Substitutions in a minibinder against a Francisella tularensis SEL1-like repeat protein

The target is a SEL1-like repeat protein from Francisella tularensis, or possibly one domain of it.

Target sequence: MALSAEIDNTEAMFFLGKSYLASNQPYYVETNQKKAFYWLNKAAQNGNIEAMKLICDNNLYSKYKD

Starting minibinder sequence: MSKKEKKLAKKIAAYYDFMPDKESGKPLKPSNLKNEKDKIEYKEALEYVLDIVDRNIERREKAGDDSPENRRELNELRAFRRRIKKRLAQ

All structures and binding effects described here are computed, and none has been tested by experiment.

The first variant, K10L, replaces a lysine in binder helix 1 that has no stable contact with the target. K10L is a predicted loss for binding. The variant cannot be placed reliably on the target, so contacts do not explain the result. The starting design remains the parent, the best design so far.

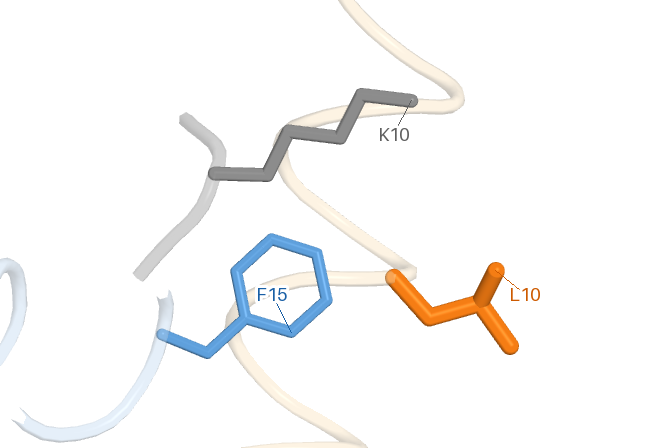
K10L is overlaid on the parent's pose near target F15, with the old side chain gray, the new one orange and target residues blue. Dashes in these pictures mark polar contacts in a single prediction; the text follows the consensus of the predictions, so the two can differ.

V49L lengthens a helix 2 side chain that rests against target C56. This variant is predicted to engage the target less strongly than the parent does. Its binding mode is uncertain, but leucine may reach too far for a space that accommodates valine.

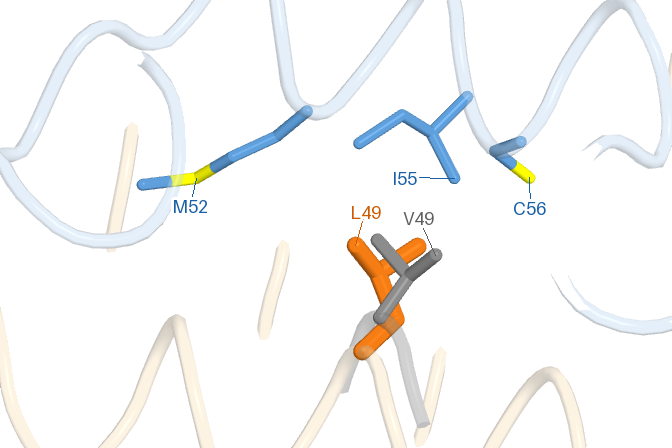
V49L is shown with target M52, I55 and C56.

A45G removes a helix 2 methyl group that lies against target Y61. The computed binding outcome, relative to the parent, is a gain, and A45G is carried forward. G45 only grazes target N59 and Y61, the binder shifts, and binder N56 loses its hydrogen bond to the backbone of target G47. Although glycine usually destabilizes a helix, removing the side chain here may let helix 2 settle more favorably.

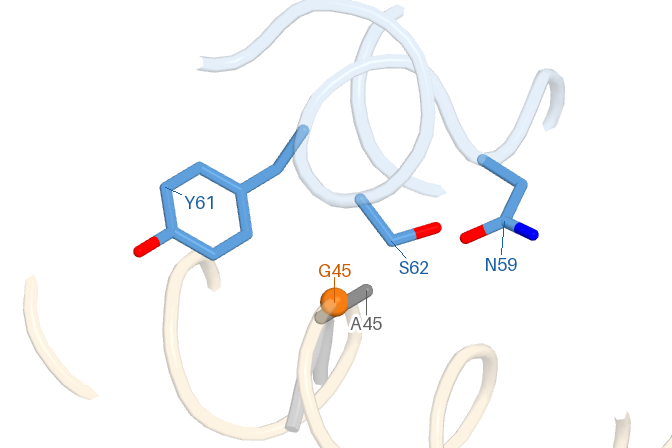
A45G is shown with target N59, Y61 and S62.

Y15V/V49Y/R55H alters helices 1 and 2. In the parent, Y15 has no persistent target contact, V49 sits against target M52, I55 and C56, and R55 hydrogen-bonds to target Q45. Incorporating these substitutions is expected to reduce affinity sharply. No dependable pose emerges. Tyrosine may crowd the site of binder V49 and histidine may fall short of target Q45, but their effects cannot be separated.

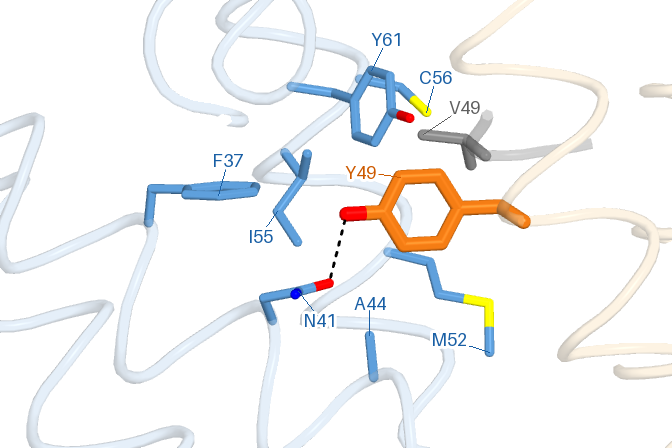
V49Y is shown with target F37, N41, A44, M52, I55, C56 and Y61.

Y16I/G45A/V49I replaces binder Y16, which lacks a regular target partner, restores the methyl group beside target N59 and Y61, and enlarges the valine facing target M52, I55 and C56. Predicted binding goes down, and the placement of the variant is unreliable. Reversing the favorable A45G is a plausible contributor, although either isoleucine could also matter.

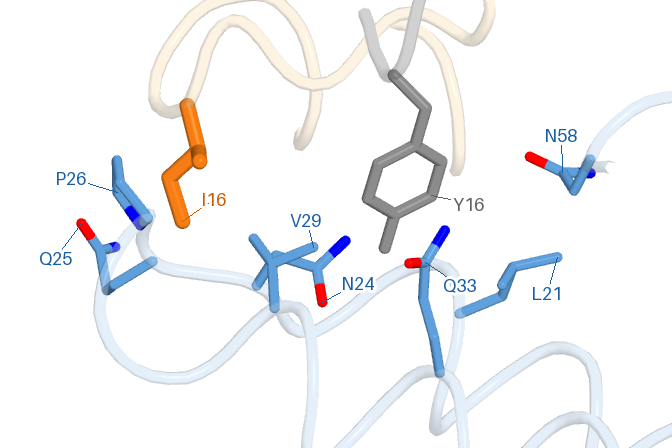
Y16I is overlaid on the parent's pose, with target residues including L21, N24, Q25 and P26.

Y42L replaces a helix 2 tyrosine that leans on target N59. Y42L is a gain for modeled binding and joins the parent. Leucine only brushes target N59, and in the shifted pose binder E41 regains its backbone hydrogen bond to target S62 and also rests against that residue. As with A45G, less bulk may help this part of the helix seat itself.

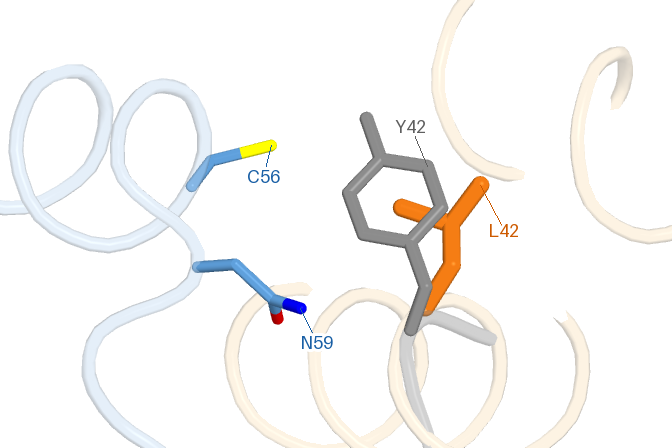
Y42L is shown with target C56 and N59.

R60Y replaces a helix 2 arginine that hydrogen-bonds to the backbone of target G47. The variant is predicted to engage the target far less strongly than the parent does. Y60 finds no lasting partner, and as the binder moves, its M1 loses contact with target F15 and its E73 with target I49. A rigid ring probably cannot present a hydrogen-bond donor where the long, flexible arginine does.

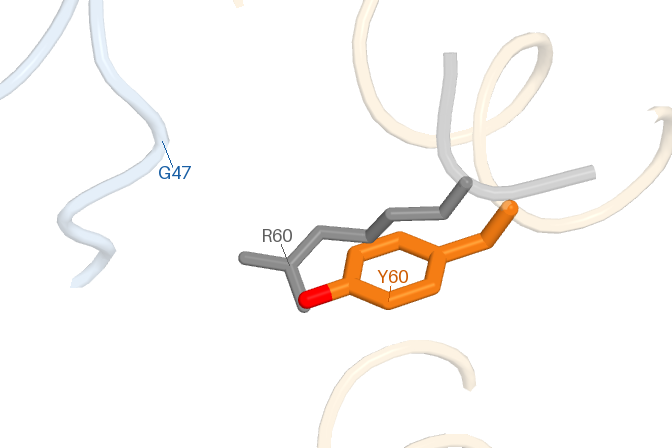
R60Y is shown with target G47.

R55D reverses the charge of the helix 2 residue that hydrogen-bonds to target Q45. Compared with the parent, the predicted binding outcome is a loss. The pose changes and D55 makes no consistent contact, suggesting that aspartate is too short to maintain the bond.

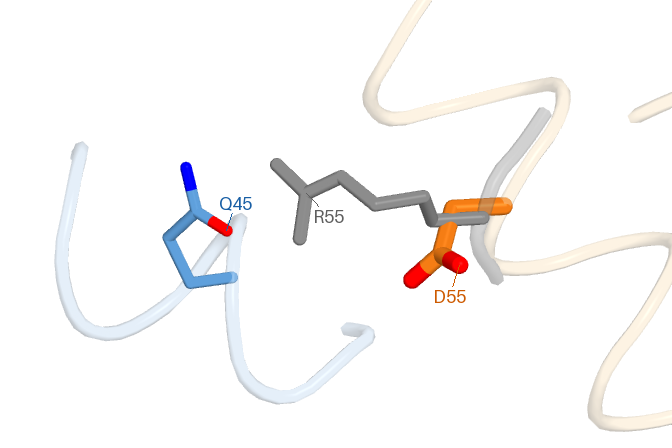
R55D is shown with target Q45.

G45L puts a branched side chain where the binder's glycine lightly meets target N59 and Y61. Incorporating G45L is expected to reduce affinity greatly. No reliable complex is obtained, but the order of preference, glycine over alanine and far over leucine, suggests very little room here.

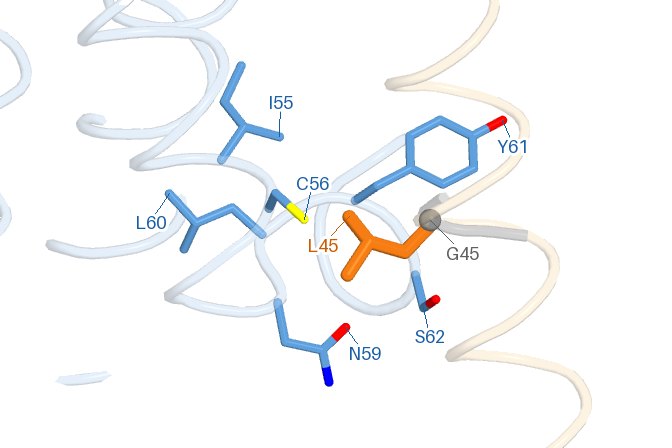
G45L is shown with target I55, C56, N59, L60, Y61 and S62.

A13I enlarges a helix 1 alanine with no sustained target contact in the parent. Computed binding goes down. Isoleucine gains no partner, while the binder shifts and its M1 parts from target F15. The added bulk may act indirectly by displacing helix 1.

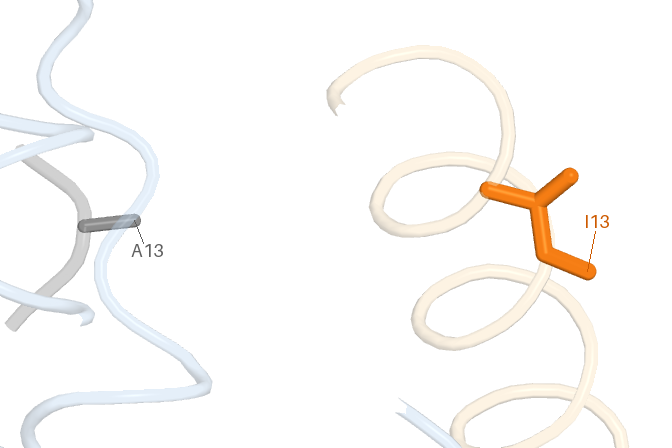
A13I is shown with the parent overlaid on the new pose and no target residue near enough to draw.

Y16F/E41R/R60L changes binder Y16, which has no settled contact, together with E41 and R60. Binder E41 touches target S62 and bonds to it through its own backbone, and binder R60 bonds to the backbone of target G47. The combination is a large predicted loss for binding. In the altered pose, F16 meets target W39 and R41 preserves the interactions with target S62, but L60 has no stable partner. Given R60Y, losing the arginine is a likely cause, though this variant does not isolate it.

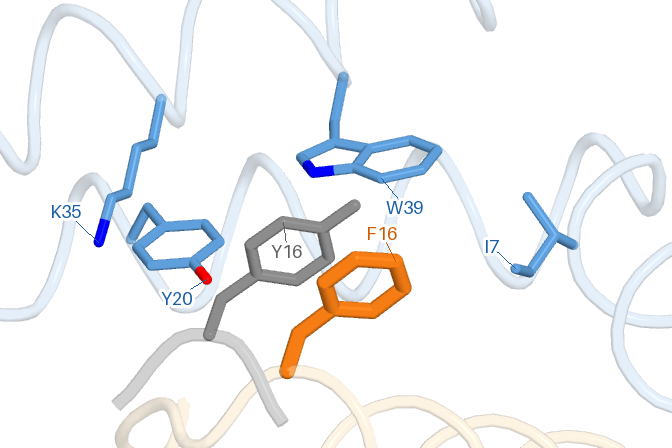
Y16F is shown with target I7, Y20, K35 and W39.

F18T exchanges a helix 1 phenylalanine without persistent target contacts for a small polar residue. The variant is predicted to engage the target more strongly than the parent does, and it becomes the new parent. The pose shifts, but T18 has no regular partner either, so its contacts leave the gain unexplained.

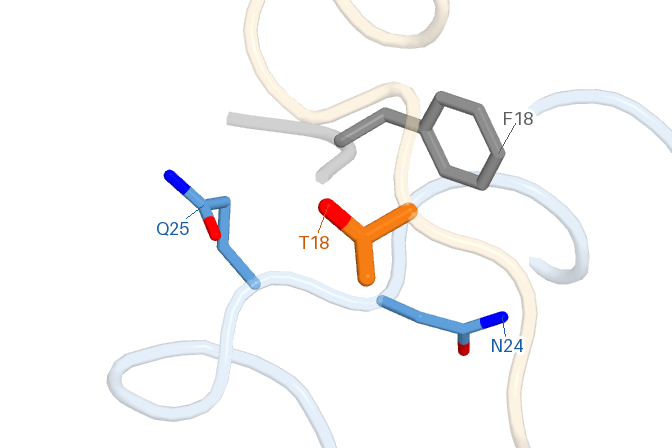
F18T is shown near target N24 and Q25, with the parent overlaid on the new pose.

R60H substitutes histidine for the binder arginine bonded to the backbone of target G47. The modeled binding outcome against the parent is a loss. H60 does not keep that bond, the binder moves, and its R59 loses a hydrogen bond to the backbone of target Q45. Histidine can donate hydrogen bonds but, like tyrosine and leucine, apparently lacks arginine's combination of reach and donor geometry.

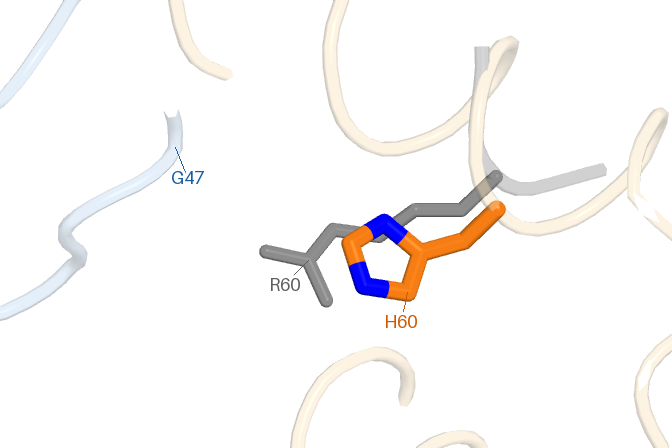
R60H is shown with target G47.

I52L moves the branch point of a helix 2 side chain nestled against target A44, Q45 and M52. Incorporating I52L is not expected to alter affinity appreciably, and the parent is retained. L52 lightly contacts the same residues and target N41. In the shifted pose, binder V49 leaves target M52 and binder R55 loses its bond to target Q45. The site may tolerate either isomer, although the contacts do not show what offsets these losses.

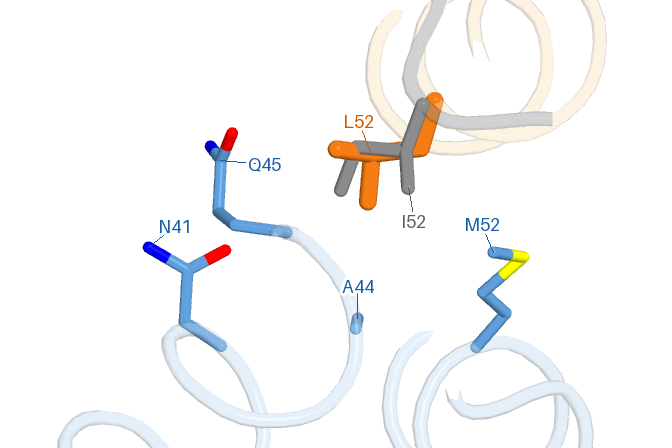
I52L is shown with target N41, A44, Q45 and M52.

V53Y introduces an aromatic ring at a helix 2 valine that just reaches target M52. Predicted binding goes down steeply. The variant has no well-defined pose, possibly because tyrosine is too large to fit between the helix and the target.

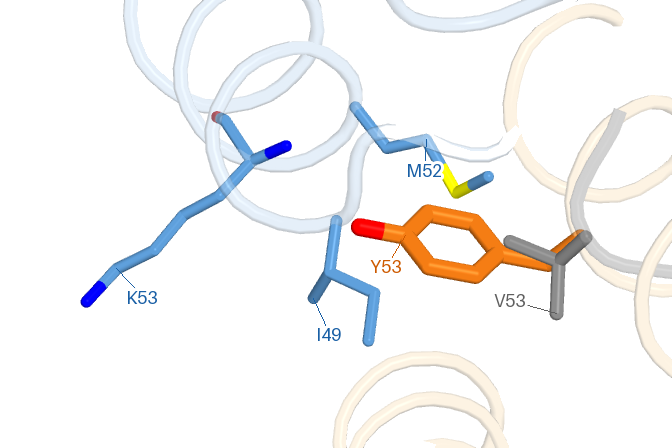
V53Y is shown with target I49, M52 and K53.

K29A/N32E/N56Q changes two binder loop residues with no stable target contacts and a helix 2 asparagine that lies against target M52. The combination is a predicted gain for binding and is kept. A29 and E32 still lack regular partners, whereas Q56 hydrogen-bonds to the backbone of target Q45 and contacts target G47 and M52. Elsewhere, binder M1 gains contact with target M13, binder A9 meets target A12, and binder K6 hydrogen-bonds to target N9. Glutamine's extra methylene plausibly brings its amide within reach of the backbone, but the gain cannot be assigned to any one substitution.

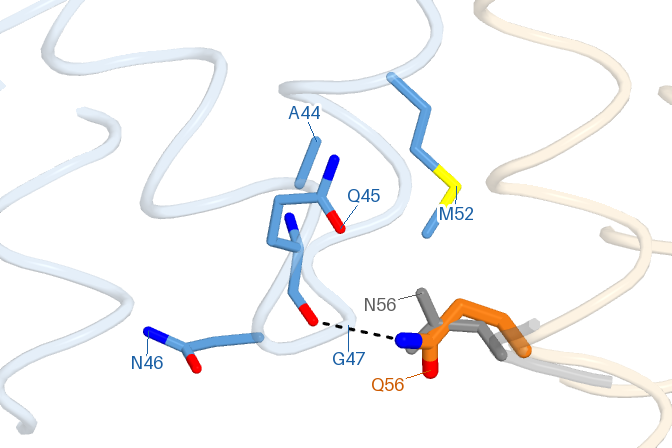
N56Q is shown with target A44, Q45, N46, G47 and M52.

The best design overall carries F18T/K29A/N32E/Y42L/A45G/N56Q. It is predicted to bind far better than the starting design, and its interface is modeled with confidence.

Final minibinder sequence: MSKKEKKLAKKIAAYYDTMPDKESGKPLAPSELKNEKDKIELKEGLEYVLDIVDRQIERREKAGDDSPENRRELNELRAFRRRIKKRLAQ

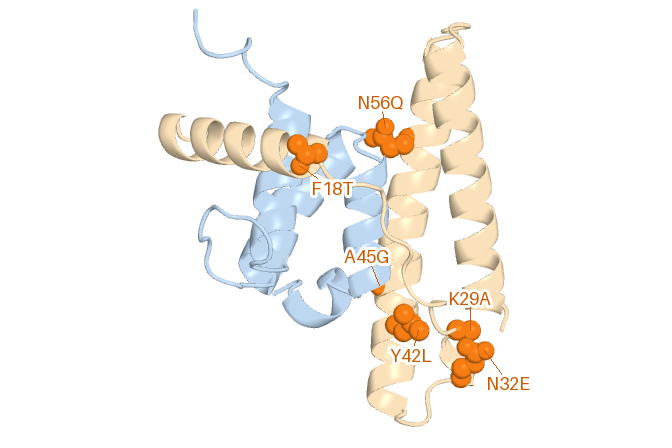
The final complex is shown with the target pale blue, the binder pale orange and the side chains that differ from the start as orange spheres.

The predictions favor an interface centered on binder helix 2, with compact aliphatic side chains on the target's hydrophobic surface. Binder V49 covers target M52, I55 and C56, and binder I52, for which leucine serves about equally, covers target A44, Q45 and M52. The aromatic binder Y48 lies against target F37 and Y61 and hydrogen-bonds to target N41 and Q45. From helix 3, L77 and F80 add hydrophobic contacts around target M52, and E76 forms a salt bridge with target K53. In the final model, helix 1 also contributes, with I12, A13 and Y16 gathered around target F15. Binder Y48 and helix 3 are never varied, so their roles rest on modeled contacts alone.

Beside this core, the predictions favor long hydrogen-bond donors directed at target Q45 and G47: arginine at binder positions 55 and 60 and, less certainly, glutamine at 56. Near target N59 and Y61 they favor less bulk, with glycine at binder position 45 and leucine over tyrosine at 42. They disfavor enlarging binder residues 13, 45, 49 or 53, placing leucine at position 10, and replacing either R55 or R60.